# Shaping a nanobody against a Clostridium PemK/MazF toxin

The target is a type II toxin-antitoxin system PemK/MazF family toxin from Clostridium.

Target sequence: MNGTERGMTIKPQQKEVWVAKFPFEENNSQYKIRPVIILGTTLTDDEVEVLDIEEELEEKYLSTKITTHECRQNDKFDTIIVKWREANLNRESIARVSKTIVLERSQLLRKIGDADESDFFNILERYIEYLEEFN

Starting nanobody, numbered sequentially along the chain: DVQLQASGGGSVQAGGSLRLSCVASQNDVTIFGMGWYRQVPGSQRERVALIRLDRPEYAGSVEGRFTISRDNAKNSIYLQMNNLKPEDSAVYYCRALGYPSYWGQGTQVTVSS

The two are predicted to dock like this:
Amino acid sequence: MNGTERGMTIKPQQKEVWVAKFPFEENNSQYKIRPVIILGTTLTDDEVEVLDIEEELEEKYLSTKITTHECRQNDKFDTIIVKWREANLNRESIARVSKTIVLERSQLLRKIGDADESDFFNILERYIEYLEEFN
Amino acid sequence: DVQLQASGGGSVQAGGSLRLSCVASQNDVTIFGMGWYRQVPGSQRERVALIRLDRPEYAGSVEGRFTISRDNAKNSIYLQMNNLKPEDSAVYYCRALGYPSYWGQGTQVTVSS
Repeated sequence: MNGTERGMTIKPQQKEVWVAKFPFEENNSQYKIRPVIILGTTLTDDEVEVLDIEEELEEKYLSTKITTHECRQNDKFDTIIVKWREANLNRESIARVSKTIVLERSQLLRKIGDADESDFFNILERYIEYLEEFN
Repeated sequence: DVQLQASGGGSVQAGGSLRLSCVASQNDVTIFGMGWYRQVPGSQRERVALIRLDRPEYAGSVEGRFTISRDNAKNSIYLQMNNLKPEDSAVYYCRALGYPSYWGQGTQVTVSS
């Protein structure tokens, strides 16, 4: 039966909304369960090294925090998710682009939906602006 | 990591055209967009053109004269530069927006009046 590793064999993909273990800013050893949007994949954030065991490199997932809190007035990167219902979110939500972090597959618990193309484009534009400001 | 190879720079008279090319190495890292930036000595790099999700965006100073395009089969982007002006003289860099972002080597564009 080909489904023996179903939970961990499902690969998060760009634009997907997932429930995730998202670490606290103040204490990275603690986390809160919350939705995120997957921006893409990366292999590792370590220095480039030649490794004998390539299969030990885990794909990691650049993920943007979703919150139902109001946009912060001093955070120009907060992005309203206009079509939150179509993404299977429970209420009006924002993507907090300034809280975009790398998560491991084990921190991504389950897929709940897909971001609308227009919402994803807006989030990606804010992320590109964020990258350009912080070089 | 992504490696970027830029080419196509050179010298041309005002009103002329050049086409820049940038080839990205194959990689498993997601690239959110690619674009061209330019820099003159003593200034910061400025964005010239960016393409993401197949949507191009241009700096106002080049809109209507420059066209960015992407060839996914060749993992490449191009910048077609028409009606070049002396103000367009700069070192042009391609950039791949990922985590982190990646920069290519610069290619010189010189436009003489």

Every structure and binding effect described here is a computational prediction, not a measurement.

## The CDR1 and CDR3 loops

The first candidate, G98V in CDR3, is predicted to bind about as well as the starting design. Glycine grazes target L131, whereas valine grazes target T42 and L62. The added side chain seems to bury little, and glycine stays.

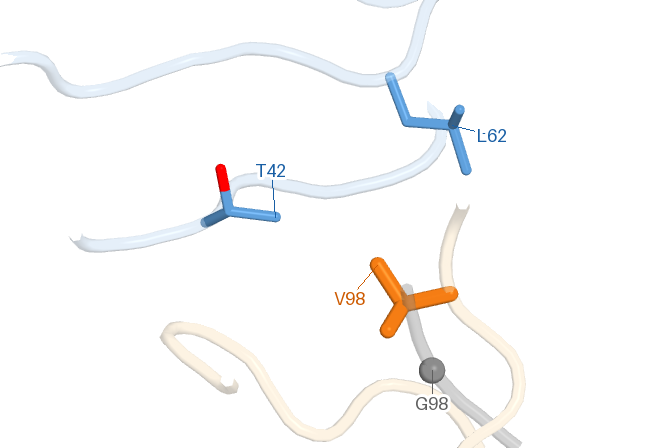
G98V near target T42 and L62, with the old side chain in gray, the new in orange and target residues in blue. Dashes in these pictures mark polar contacts in a single prediction; the text goes by what most predictions agree on, which may be fewer bonds.

T30A, in CDR1, is predicted to make a far tighter binder. Threonine rests on target G40 and hydrogen-bonds to the T41 backbone. With alanine the pose shifts, setting the methyl group among target T41, K60, Y61 and L62. Binder I31 takes over the backbone bond to T41, while binder R47 loses its salt bridge to target E132. A small nonpolar residue probably lets the loop settle closer, and T30A is kept.

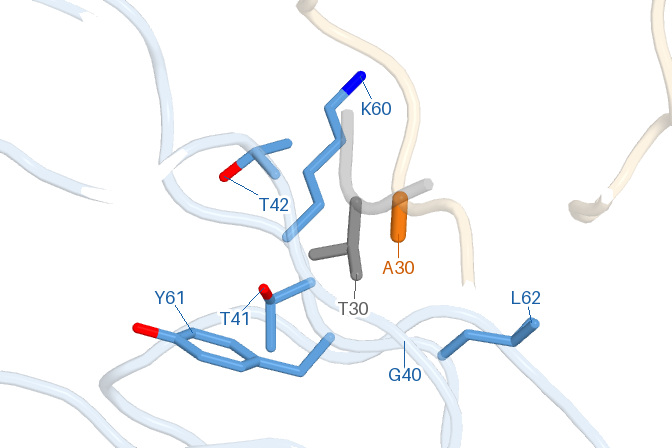
T30A among target T41, K60, Y61 and L62, with the old binder laid onto the new pose.

With Y99T and S101T in CDR3, modelled binding is far worse than for the best design so far. Before the change, Y99 leans on target L131 and S101 just reaches it; afterward, the binder cannot be placed reliably. Losing the aromatic surface is a plausible cause, but the two effects cannot be separated. Both mutations are dropped.

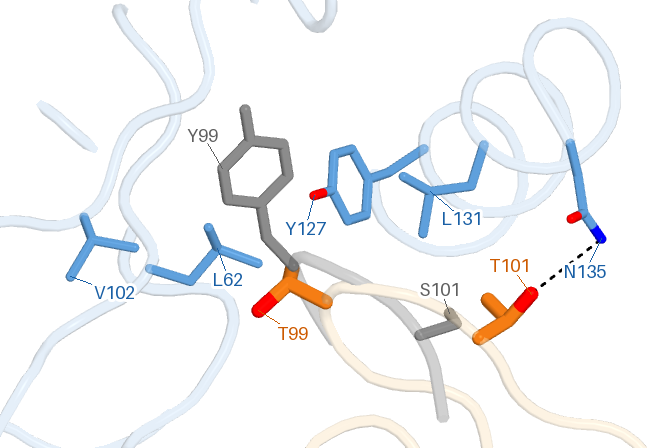
Y99T and S101T with target L62, V102, Y127, L131 and N135.

Under D28Q, I31T and F32Y in CDR1, predicted affinity falls sharply. The original residues hydrogen-bond through their backbones to target K60, T41 and Q14, respectively, and F32 nestles against target L62, L124, Y127 and I128. The variant's pose is too uncertain to show which contacts suffer, and it is discarded.

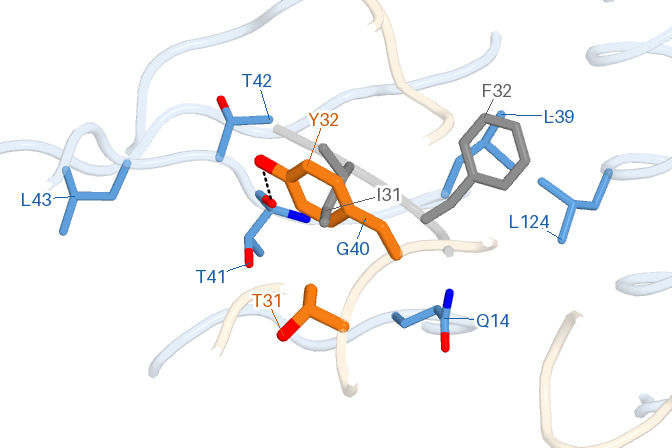
F32Y and I31T with target Q14, L39, T41 and L124.

## The target's helix and neighboring strands

The candidate combining R52I in CDR2 with L97F and Y99F in CDR3 is predicted to bind better. I52 gives up arginine's salt bridge to target E125 but lies along helix residues F121, L124, E125 and I128. F97 keeps target I128 and adds L131. As the pose shifts, F99 leaves L131 for target G40, T41, K60, Y61, L62 and V102, and binder D28 and A30 form backbone bonds with target L43 and T41. Broader nonpolar coverage may explain the gain, which belongs to the trio. All three are carried forward.

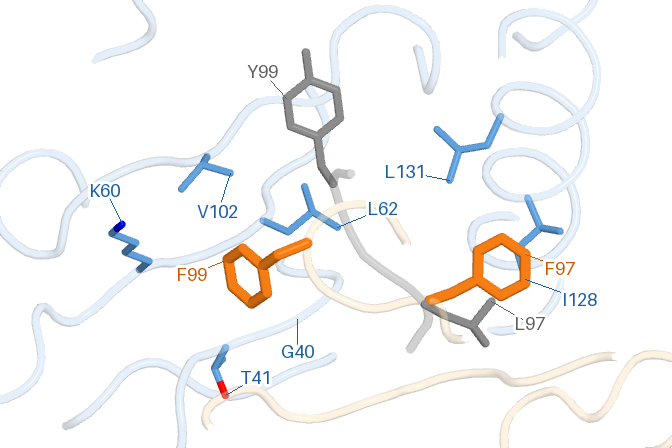
Y99F and L97F with target T41, K60, L62, V102, I128 and L131.

Next to the best design so far, the CDR2 variant E57K is expected to bind equally well. Glutamate sits close to the like-charged target E125, while lysine forms a salt bridge with it and touches target F121. These favorable-looking contacts do not explain the flat result. E57 stays.

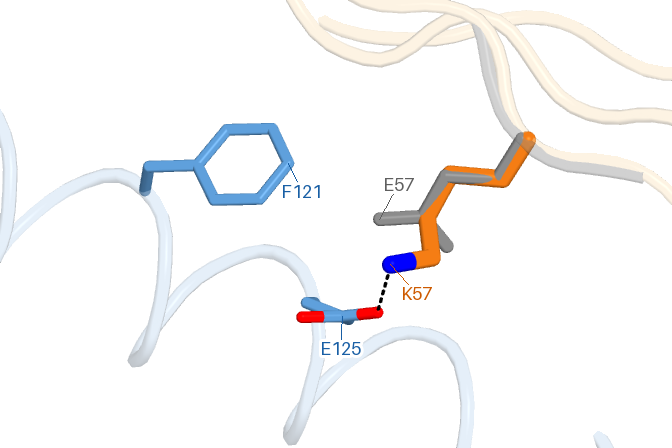
E57K beside target F121 and E125.

F32Y alone leaves predicted binding neither tighter nor looser. In CDR1, tyrosine keeps phenylalanine's contacts with target L124 and I128 but loses L39 and Y127, and it is not adopted. The hydroxyl is tolerated here, though the pose has changed since the earlier CDR1 triple, so its role there remains open.

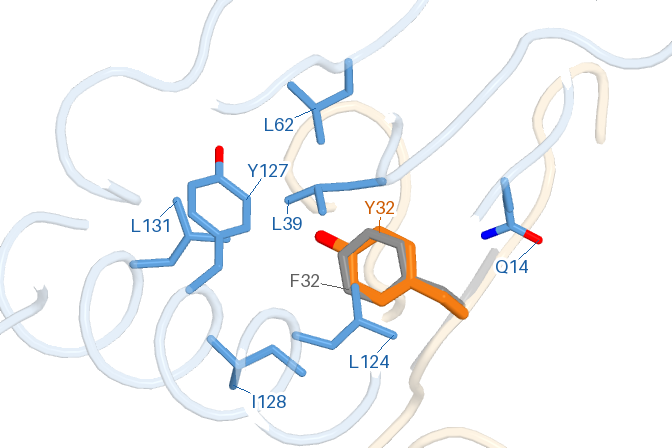
F32Y among target L39, L124, Y127 and I128.

With D28K, F32L and G98A in place, modelled binding matches the best design so far. K28 keeps the backbone bond to target L43, adds a salt bridge to target E55 and lies against L57. Meanwhile, L32 loses target I128, A98 loses glycine's faint touch on target L62, and binder F99 loses target K60, Y61 and V102. Gains and losses may cancel, and the set is left behind.

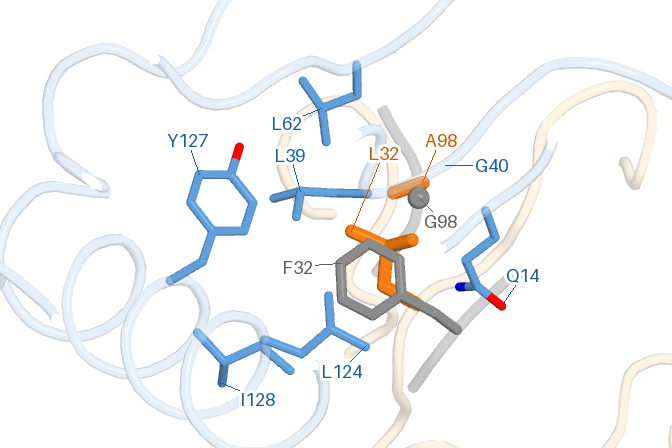
F32L and G98A with target L39, L62, L124, Y127 and I128.

Under D28K and P100G, computed affinity rises. K28 again reaches target E55 and L57. In CDR3, glycine only skims target Y127 and L131, where proline pressed against L131. Binder R95 now hydrogen-bonds to the L131 backbone and meets target E132, and binder V29 settles on target T42. The new charge pair, a more flexible CDR3 or both could be responsible. Both mutations are kept.

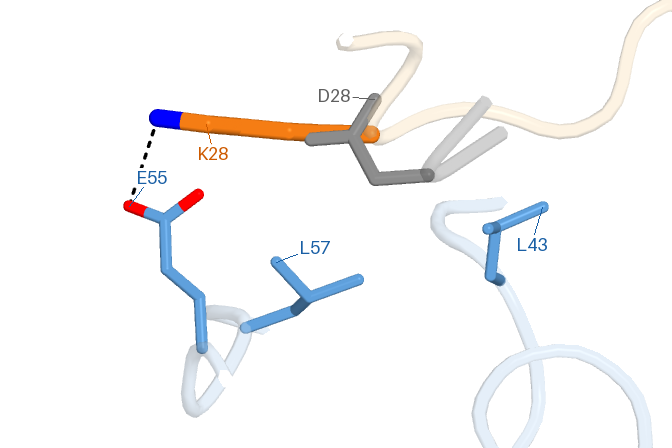
D28K with target L43, E55 and L57.

## CDR2 and CDR3 along the helix

The E57F candidate is predicted to bind about as well as the best design so far. It removes the like-charge pairing with target E125 and lays a ring on target F121. As with lysine, a seemingly better match brings no clear benefit, so E57 remains.

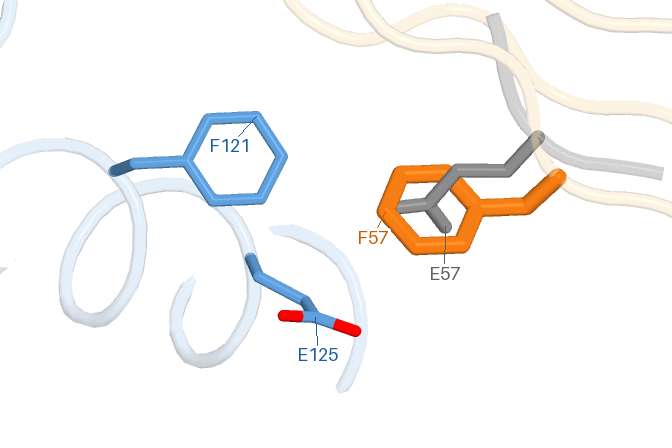
E57F beside target F121 and E125.

Next to the best design so far, E57Q with F97L is expected to bind worse. Q57 replaces the like-charge pairing with a hydrogen bond to target E125, and L97 still touches target I128 and L131. Elsewhere, binder F32 trades target I128 for L39 and L62, binder I52 loses target L124, and binder R95 loses its bond to L131. Since other changes at 57 are neutral, the missing ring at 97 is the likelier cause, though it is not tested alone. Neither is kept.

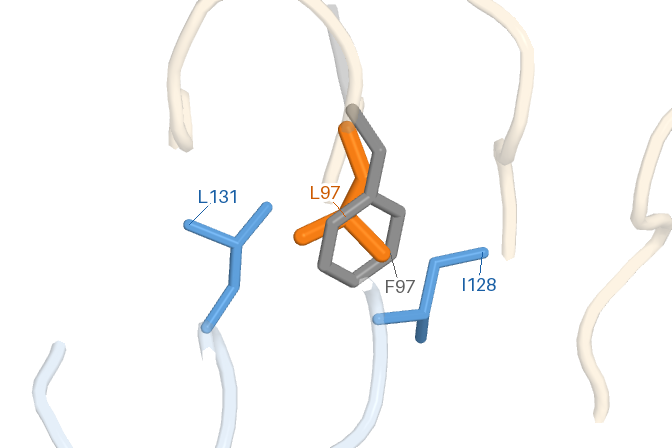
F97L beside target I128 and L131.

G100E makes the modelled binder neither tighter nor looser. Glycine's light contacts with target Y127 and L131 give way to equally light ones with L131 and N135. The new charge finds no salt-bridge partner, and glycine stays.

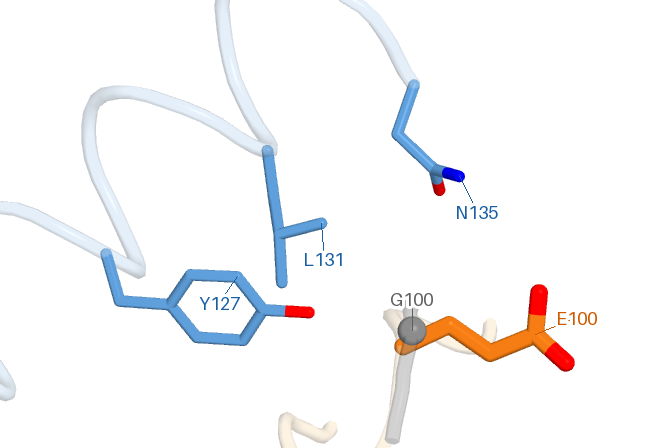
G100E near target Y127, L131 and N135.

## The nonpolar center and its rim

With V29I and F32L in CDR1, the target is predicted to be held about as well as before. I29 makes only glancing contact with target T41 and T42, where valine sat against T42. L32 keeps target L124 and Y127 and exchanges I128 for L39. Leucine appears to supply enough nonpolar surface, but the pair is not adopted.

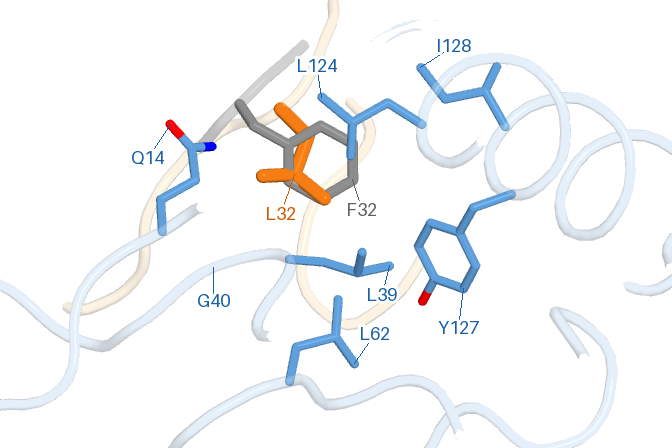
F32L among target L39, L124, Y127 and I128.

Under N27L, L53Y and F99W, one in each CDR, predicted affinity drops. L27 loses asparagine's faint contacts with target L43, L51 and I53. Binder Y53 keeps target F120 and L124 and adds a hydrogen bond to Q14. W99 gains target T42 but loses G40, T41 and Y61, while binder V29 comes off T42. Tryptophan may be too bulky for this site, though the other mutations could contribute. All three are dropped.

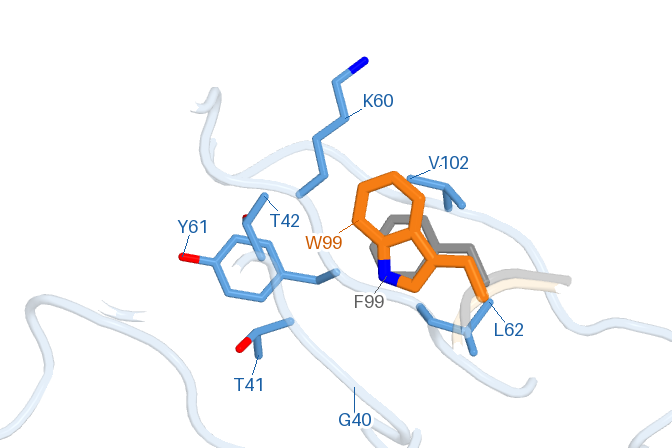
F99W with target G40, T41, T42, K60, Y61, L62 and V102.

The candidate with F32M and I52M is computed to bind about as well as the best design so far. M32 swaps target I128 for L39, and M52 covers the same helix residues as isoleucine. Flexible, nonpolar methionine seems an adequate substitute at both sites, but neither change is kept.

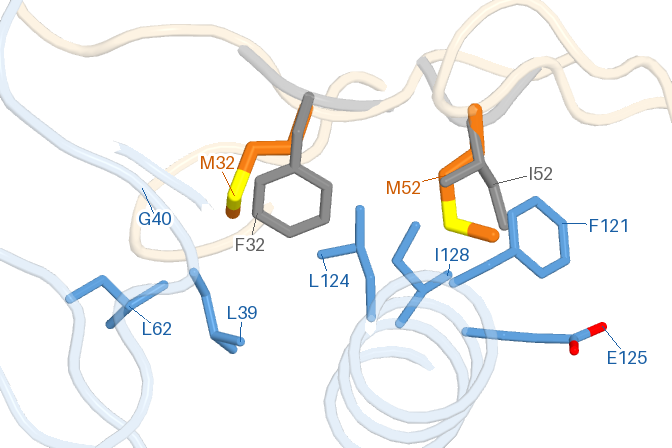
F32M and I52M with target L39, F121, L124, E125 and I128.

Compared with the best design so far, V29L is predicted to bind equally well. Both side chains rest on target T42, suggesting that this CDR1 contact needs no extra bulk. Valine stays.

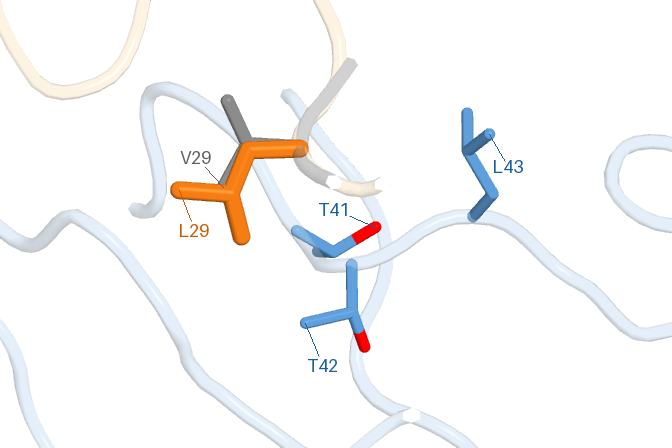
V29L beside target T41, T42 and L43.

R55H and G100Y together are expected to leave binding essentially unchanged. In CDR2, histidine keeps target F121 but loses arginine's salt bridge to E117. Y100 extends glycine's light contacts to target V102 and N135, and binder R95 and S101 gain hydrogen bonds with N135. These may offset the lost bridge, and the pair is set aside.

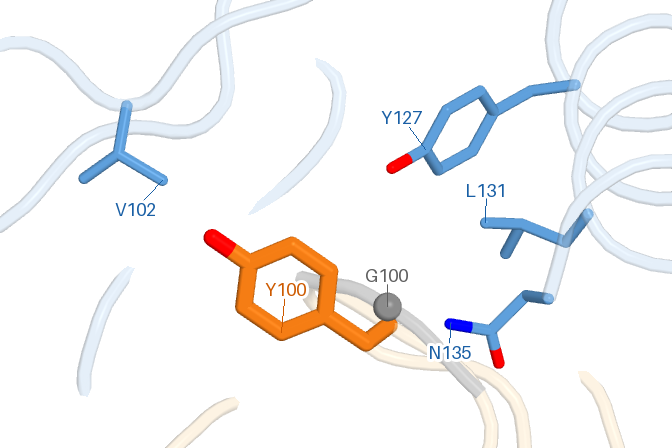
G100Y near target V102, Y127, L131 and N135.

With G98D in CDR3, modelled binding is level with the best design so far. Aspartate, like glycine, only brushes target L62 and Y127, so its charge probably stays exposed to water. It is not carried forward.

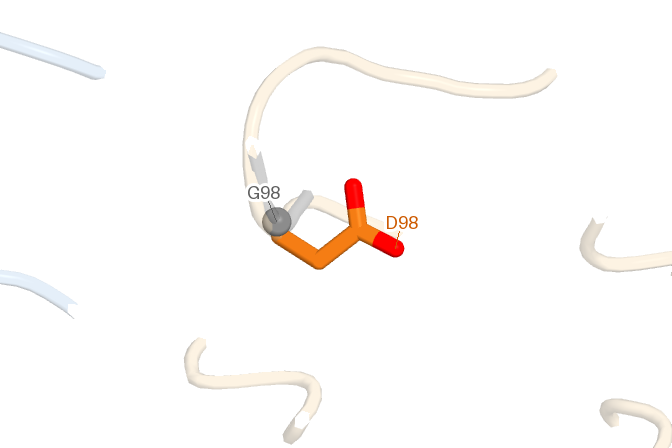
G98D, with no target residue close enough to be drawn.

## The whole interface

The best design overall carries D28K, T30A, R52I, L97F, Y99F and P100G. It is predicted to bind far better than the starting nanobody, with a confidently modelled interface.

Final sequence: DVQLQASGGGSVQAGGSLRLSCVASQNKVAIFGMGWYRQVPGSQRERVALIILDRPEYAGSVEGRFTISRDNAKNSIYLQMNNLKPEDSAVYYCRAFGFGSYWGQGTQVTVSS

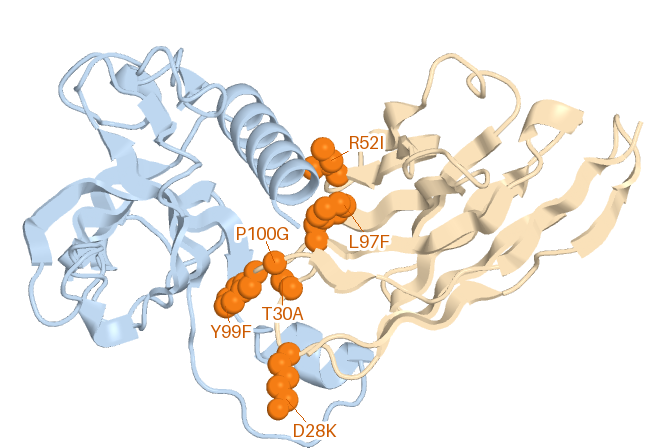
The final complex, with the target in pale blue, the binder in pale orange and side chains that differ from the start as orange spheres.

The predictions favor a binder that covers the target helix from F120 to L131 with nonpolar side chains, here F32, L50, I52, L53 and F97. Position 32 accepts several sizable, mostly nonpolar residues, while 97 appears to prefer a ring. Phenylalanine at 99 suits the strand surface around target L62 and V102.

In CDR1, they favor a small alanine at 30, the only mutation shown to help on its own, and backbone hydrogen bonds to target T41 and L43. Salt bridges line the rim, from binder K28, R47 and R55 to target E55, E132 and E117, respectively. Glycine at 100 accompanies a gain, but glutamate and tyrosine are tolerated there, and the changes tried at 29, 57 and 98 offer little.

The models argue against threonine at 30 and, with less certainty because the mutations come in groups, against threonine or tryptophan at 99, leucine at 97, and the combination of D28Q, I31T and F32Y.